Mutating a minibinder against an Aeromonas RES domain-containing protein

The target is a RES domain-containing protein from Aeromonas: MAEFYRLVKTKFKDSAFTGEGAKAYGGRWNRKGTPCVYLGGSIAICVLETLVHLESPDDLANFTLFTLSVPDELISKLEPLPVDWKNVPAPGHVQDAGDRWLKSLSSLALIVPSTITEETNAILNPLHPEADRIIKTAIERQQPIDPRLFKS

Starting binder: QAERIRREIRELMRQMMDRGYFTRDQIREVRRLIRELRRLMREDGVDDEEIQEELSEYEDILDIYENDVAL

Computed backbone of the complex, before any changes:
Amino acid sequence: MAEFYRLVKTKFKDSAFTGEGAKAYGGRWNRKGTPCVYLGGSIAICVLETLVHLESPDDLANFTLFTLSVPDELISKLEPLPVDWKNVPAPGHVQDAGDRWLKSLSSLALIVPSTITEETNAILNPLHPEADRIIKTAIERQQPIDPRLFKS
Amino acid sequence: QAERIRREIRELMRQMMDRGYFTRDQIREVRRLIRELRRLMREDGVDDEEIQEELSEYEDILDIYENDVAL
């Protein structure tokens, strides 16, 4: 079992595992049109990623954290890692690598690198046959972000 | 002046949607343009409901992306 985390604004908590945002707009590891759920490898990574985008302290109290445990046999690692995976905007072949994994249905979660730290993140395939069973086990709690962490 | 800013927002959003990846700098620029447009619309006497109707779609897209995808 490995643990992964998803920190969302509480107003979005009911769609936290649908992958519909990534499907609509595209992300680093998925093409527009393919649902994908983005997970942090630690609570701290999730908080840091949130702080990078946060425009106002008014929302600091309005986050929900999901903790998800995934069996090791449902976890793969992205190999080979494209040398330019960190580029902004995400290169199309980086998006294609994640998209191929998503479409393969070969595993539920794929370990990917983090742009923030040497720790890893994951993506989760919401269309995987085991997805509903595993997602149901997620533990949900309020996760306010300490206002001392916000730099205006 | 407001119509020029509307065109800039639409063009930038189109580029972001066509690329299939939103950069942080693009998101910040769209949010800046939205703030400027809101200011100009208020100066022109547009009521808050009409302003929100025009701008909410863009803001919702950015909020969803930042919450859902930016990792």

All structures here were predicted, and every binding outcome was computed from them rather than measured.

Round 1 tried Phe22→Trp in a binder loop, where the phenylalanine rested against target Tyr25. The prediction was that the binder would bind far worse, so the starting sequence remained the working design. No reliable complex emerged, perhaps because the larger indole did not fit beside Tyr25.

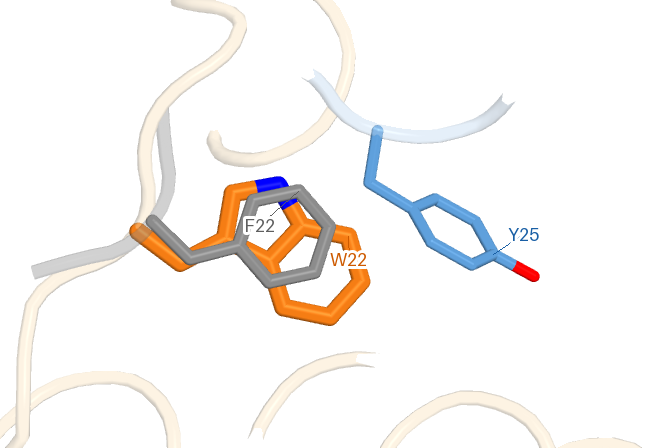
Phe22→Trp beside target Tyr25, with the old side chain in gray, the new one in orange and target residues in blue. Dashes in these pictures mark polar contacts in a single prediction; the text goes by what most predictions agree on, which may be fewer bonds.

Round 2 made Arg19→Lys in helix 1, where the arginine lay against target Pro89. This binder was predicted to grip far worse and was dropped. Lysine kept the charge but found no lasting contact, suggesting that arginine's reach and flat guanidinium group mattered.

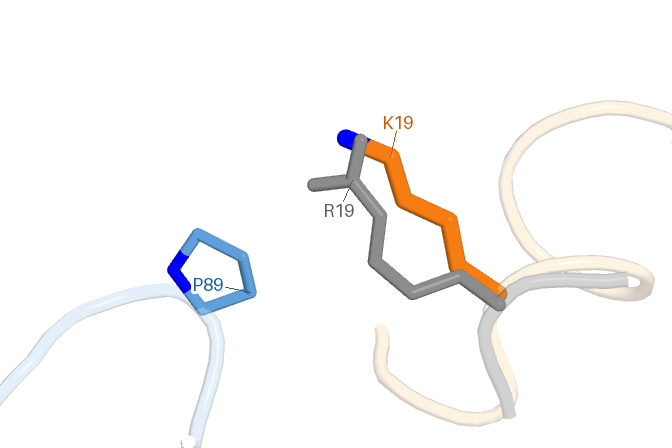
Arg19→Lys with target Pro89.

Round 3 tested Tyr21→Phe. This loop tyrosine sat against target Gly27, Arg28, Pro89 and Ala90 and hydrogen-bonded to Arg28. The modelled association improved, and the variant became the working design. Phenylalanine kept all four packing partners without the hydrogen bond, while binder Arg24 lost its packing against target His53. The ring probably did the useful work, with the hydroxyl not repaying the cost of leaving water.

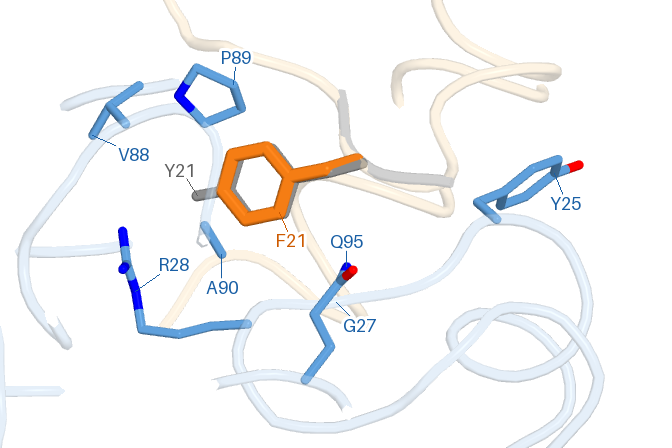
Tyr21→Phe among target Gly27, Arg28, Pro89 and Ala90.

Round 4 was Glu66→Ile in helix 3, replacing a residue that touched and hydrogen-bonded to target His53. The substitution sharply reduced predicted affinity and was discarded. The binder could not be placed with confidence. Isoleucine cannot make that side-chain hydrogen bond, which may be part of the reason.

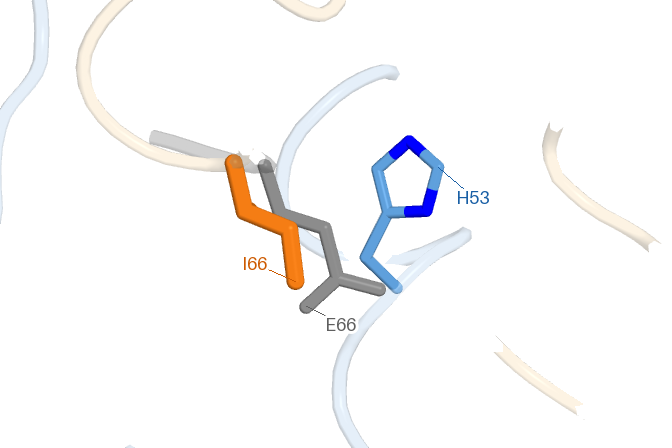
Glu66→Ile next to target His53.

Round 5 combined Asp18→Lys + Asp60→Thr + Tyr65→Phe + Val69→Ile. The aspartates only grazed target Lys32 and Lys11, respectively. Binder Tyr65 leaned on target Tyr25, and Val69, in the tail, on target Ala22 and Tyr38. Predicted association was strongly disfavored relative to the working design, which stayed. With no dependable structure, the loss could not be assigned to one mutation.

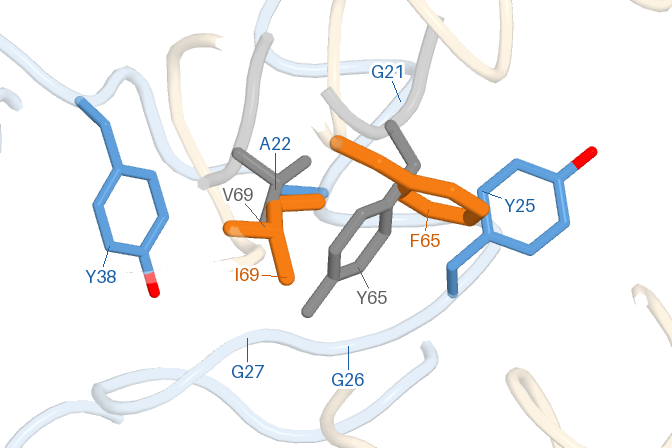
Val69→Ile and Tyr65→Phe near target Ala22, Tyr25 and Tyr38.

Round 6 tried Met17→Ile + Ile61→Val + Tyr65→Phe + Asn67→Thr. The first three all contacted target Tyr25, and Met17 also made a backbone hydrogen bond to target Lys32. Asn67 touched target Lys9 and Phe12 and hydrogen-bonded to the Lys9 backbone. The variant was computed to be a far weaker binder and was set aside. Its position on the target was unresolved, possibly because three neighbors of Tyr25 changed at once.

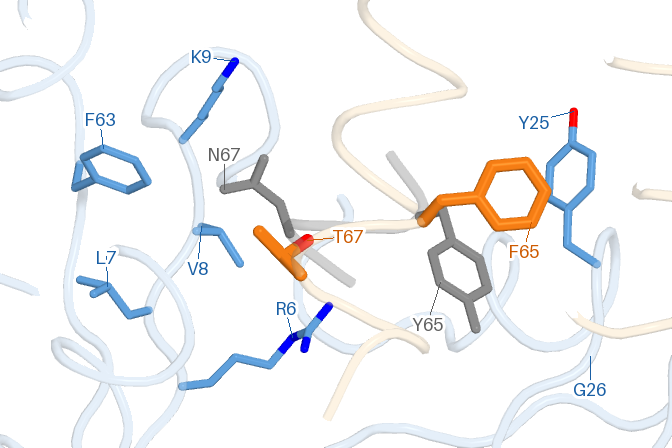
Asn67→Thr and Tyr65→Phe near target Val8, Lys9 and Tyr25.

Round 7 made Asp18→Glu + Arg24→Lys + Ile64→Val + Tyr65→Phe. Asp18 skimmed target Lys32, Arg24 in helix 2 touched target Val52 and hydrogen-bonded to its backbone, Ile64 bridged target Phe12 and Tyr25, and Tyr65 met Tyr25. Binding was expected to be much worse, so none was kept. These conservative swaps gave no trustworthy complex. Tyr65→Phe had now featured in three large losses, though never alone.

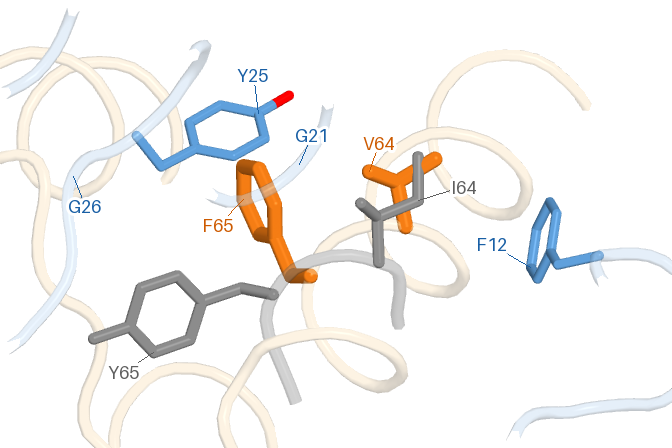
Ile64→Val and Tyr65→Phe near target Phe12 and Tyr25.

Round 8 tested Glu8→Arg + Phe21→Tyr + Arg31→Lys + Glu66→Ile. Glu8 had no regular target partner, Phe21 lay between target Arg28 and Pro89, binder Arg31 formed a salt bridge with target Glu55, and Glu66 bonded to target His53. The predicted grip was worse, and the working design stood. Arg8 made no lasting contact, Tyr21 regained its bond to Arg28, and Ile66 packed against His53. Lys31 still touched Glu55 but paired with target Asp59, while binder Arg24 picked up target Glu49, His53 and Thr115. Ile66 could evidently sit in a modelled complex, so the contacts do not fully explain its larger penalty in round 4.

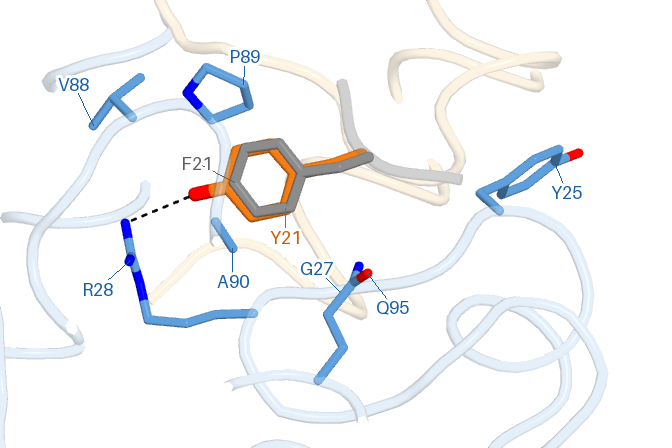
Phe21→Tyr among target Gly27, Arg28, Pro89 and Ala90.

Round 9 was Ile61→Leu + Asn67→His + Asp68→Leu + Leu71→Ile. Ile61 touched target Tyr25, Asn67 held target Lys9 and Phe12, and Leu71 brushed target Arg28 and Glu49. Asp68 made a salt bridge with target Arg6 and a hydrogen bond to the target's Gly21 backbone. The modelled association deteriorated badly, and the set was dropped. No convincing arrangement was found. Leucine could replace neither polar bond of Asp68, one plausible contributor.

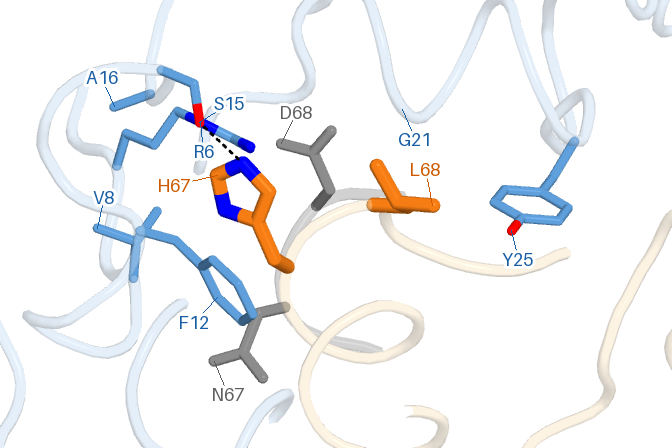
Asn67→His and Asp68→Leu near target Arg6, Phe12 and Gly21.

Round 10 made Val69→Glu, at the tail residue nestled against target Ala22 and Tyr38. The substitution greatly reduced predicted affinity, so valine stayed. The new carboxylate landed close to target Glu49. Repulsion and lost hydrophobic packing probably outweighed the contacts that binder Tyr65, Asn67 and Asp68 gained with target Gly26, Val8 and Ala22, respectively.

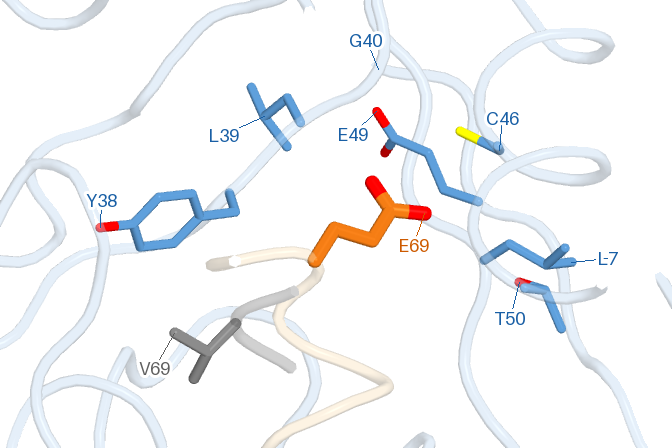
Val69→Glu near target Tyr38 and Glu49.

Round 11 tried Phe21→Met, replacing the ring that lay against target Gly27, Arg28, Pro89 and Ala90. Predicted association was disfavored relative to the working design, which kept its phenylalanine. Methionine reached the same four residues and added a backbone hydrogen bond with target Tyr25, but binder Gly20 lost its bond to target Gln95. A flexible chain may support this loop less well than a rigid ring.

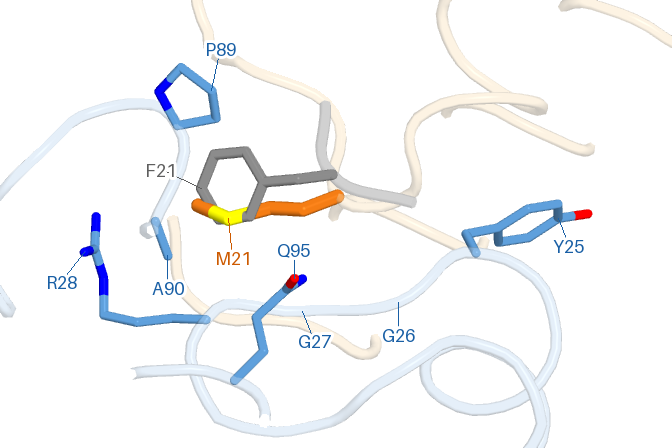
Phe21→Met among target Tyr25, Arg28, Pro89 and Gln95.

Round 12 tested Asn67→Phe in helix 3, where asparagine touched target Lys9 and Phe12 and bonded to the Lys9 backbone. The variant was a weaker binder in the prediction and was not kept. The ring reached target Lys9, Thr50, His53, Leu54 and Phe63, and a few contacts appeared nearby, including a salt bridge from binder Asp60 to target Lys11. However, the bond to Lys9 vanished and binder Asp68 let go of target Gly21. Extra packing apparently did not make up for those polar anchors.

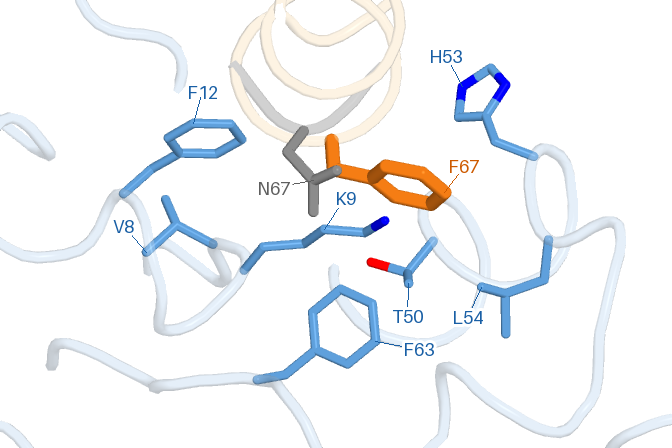
Asn67→Phe among target Lys9, Thr50, His53, Leu54 and Phe63.

Round 13 combined Arg19→Leu + Phe22→His + Asp60→Ala + Asp63→Glu. Arg19 touched target Pro89 and bonded to the target's Ala90 backbone, despite the like charge of target Arg31 nearby. Phe22 met target Tyr25, Asp60 grazed target Lys11, and Asp63 paired with target Lys9 and Lys11 while touching Phe12. The binder was predicted to bind far worse, and the set was discarded. There was no reliable structure, but positions 19 and 22 had each proved sensitive alone and were reasonable suspects.

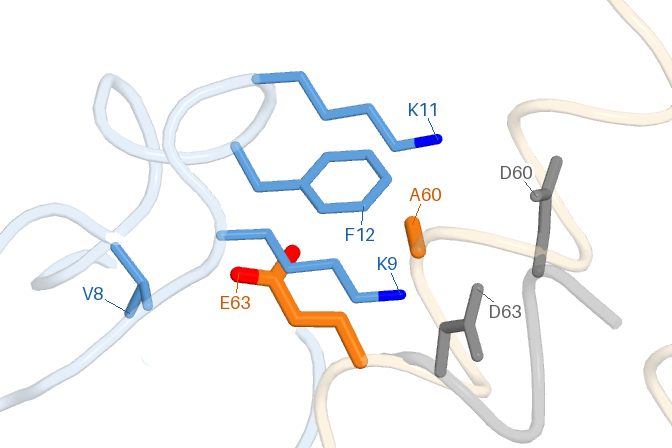
Asp63→Glu and Asp60→Ala near target Lys9, Lys11 and Phe12.

Round 14 made Glu49→Gly + Asp63→Glu + Glu66→Ile + Ala70→Ser. The binder's Glu49 had no consistent target contact, Asp63 paired with target Lys9 and Lys11, Glu66 bonded to target His53, and Ala70 just reached the target's Glu49. The modelled grip was much worse, leaving the working design unchanged. The binder's placement was uncertain. Glu66→Ile had already been costly alone, and glycine may also have loosened helix 3.

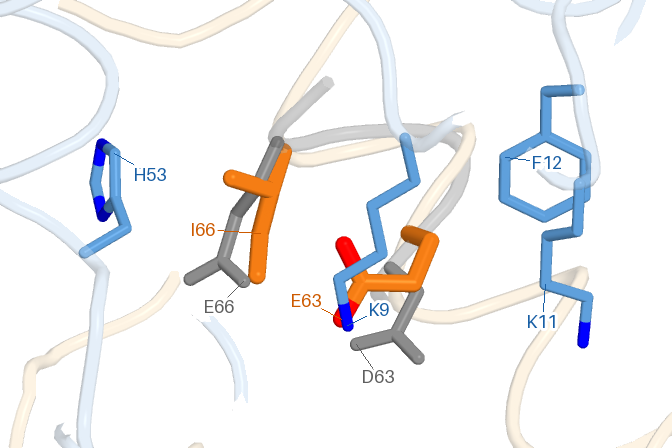
Asp63→Glu and Glu66→Ile near target Lys9, Lys11 and His53.

Round 15 was Arg31→Lys + Asp68→Phe + Val69→Phe + Ala70→Ile. Binder Arg31 and Asp68 formed salt bridges with target Glu55 and Arg6, respectively, Val69 sat on target Ala22 and Tyr38, and Ala70 skimmed target Glu49. Predicted association deteriorated steeply, and nothing was carried forward. No credible complex formed. Three larger side chains in a row may have crowded the tail, besides removing the bridge to Arg6.

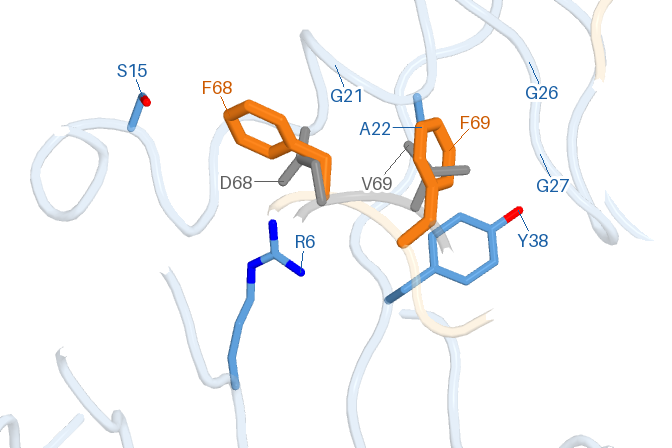
Val69→Phe and Asp68→Phe near target Arg6, Ala22 and Tyr38.

Round 16 tried Phe21→Trp + Tyr65→Glu + Glu66→Arg + Asn67→Lys. The old residues engaged the target at Arg28 and Pro89, at Tyr25, at His53, and at Lys9 and Phe12, respectively. The substitutions heavily reduced computed affinity and were dropped. Without a settled structure the cause was unclear, though a lysine near target Lys9 could be repelled.

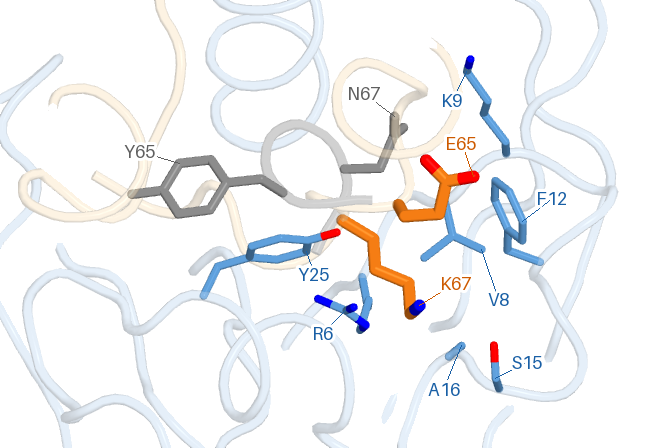
Asn67→Lys and Tyr65→Glu near target Lys9, Phe12 and Tyr25.

Round 17 tested Met17→Leu + Thr23→Pro + Asp63→Glu + Ala70→Ser. Met17 contacted target Tyr25 and Lys32, Thr23 in the loop lay on target Val88 and Pro89, Asp63 paired with target Lys9 and Lys11, and Ala70 barely reached target Glu49. Predicted association was favored over the working design, and this variant took its place. Leu17 preserved methionine's contacts, and Pro23 kept only Val88. Glu63 retained both salt bridges and added packing on Lys9, while Ser70 touched target Tyr38 and hydrogen-bonded to target Glu49. Binder Leu71 gained target Ile116, and Asn67 shifted its packing from Lys9 to target Val8. The serine's bond or a proline-stiffened loop might have helped, but no mutation was isolated, and Glu63 and Ser70 had both appeared in losing sets.

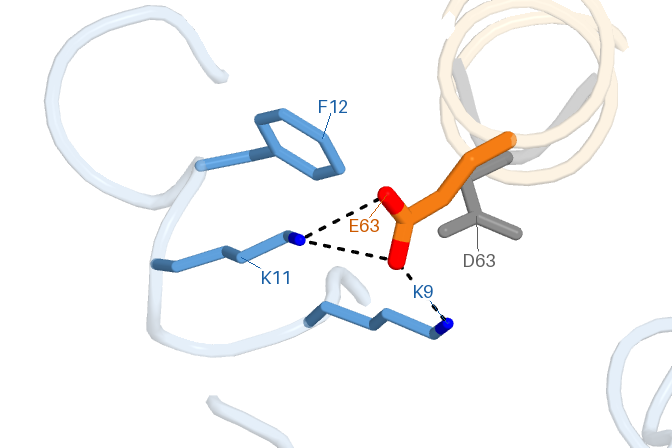
Asp63→Glu with target Lys9, Lys11 and Phe12.

Round 18 made Phe21→Gln + Asn67→Phe + Val69→Ile + Leu71→Met. Phe21 lay between target Arg28 and Pro89, Asn67 bonded to the target's Lys9 backbone, and Val69 touched target Ala22 and Tyr38. Leu71 packed against target Glu49, Val52, His53 and Ile116, with a backbone bond to Arg28. The variant was predicted to be a far weaker binder and was discarded. It gave no dependable complex, in keeping with earlier losses from removing the ring at 21 or placing one at 67.

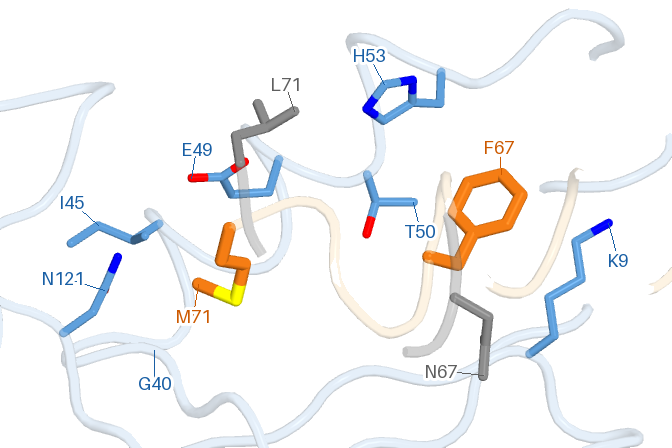
Leu71→Met and Asn67→Phe near target Lys9, Glu49 and His53.

The best design came from round 17 and carried Met17→Leu + Tyr21→Phe + Thr23→Pro + Asp63→Glu + Ala70→Ser. It was predicted to bind far better than the start, with a confidently modelled interface.

Final sequence: QAERIRREIRELMRQMLDRGFFPRDQIREVRRLIRELRRLMREDGVDDEEIQEELSEYEDILEIYENDVSL

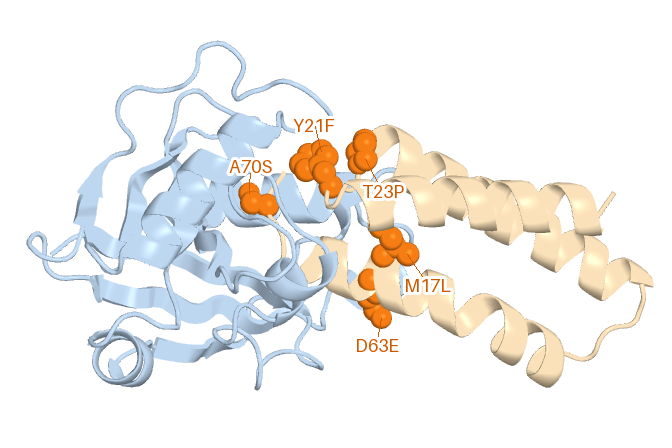
The final complex, with the target pale blue, the binder pale orange and side chains that differ from the start as orange spheres.

The predictions favor a binder that surrounds target Tyr25 with hydrophobic and aromatic side chains, here Leu17, Phe22, Ile61, Ile64 and Tyr65. They prefer phenylalanine to tyrosine or methionine at binder position 21, between target Arg28 and Pro89, and arginine to lysine at 19. At the binder's other end, they favor Glu66 against target His53, Asn67 at the target's Lys9 backbone, and a small hydrophobic residue at 69 against target Ala22 and Tyr38. With less direct evidence, they also support acids at 63 and 68 facing target Lys9, Lys11 and Arg6, arginines at 31 and 35 facing target Glu55, and a small hydrogen-bond donor at 70 for target Glu49. They disfavor tryptophan at 22, negative charge at 69, and trading the polar anchors at 66 and 67 for hydrophobic bulk.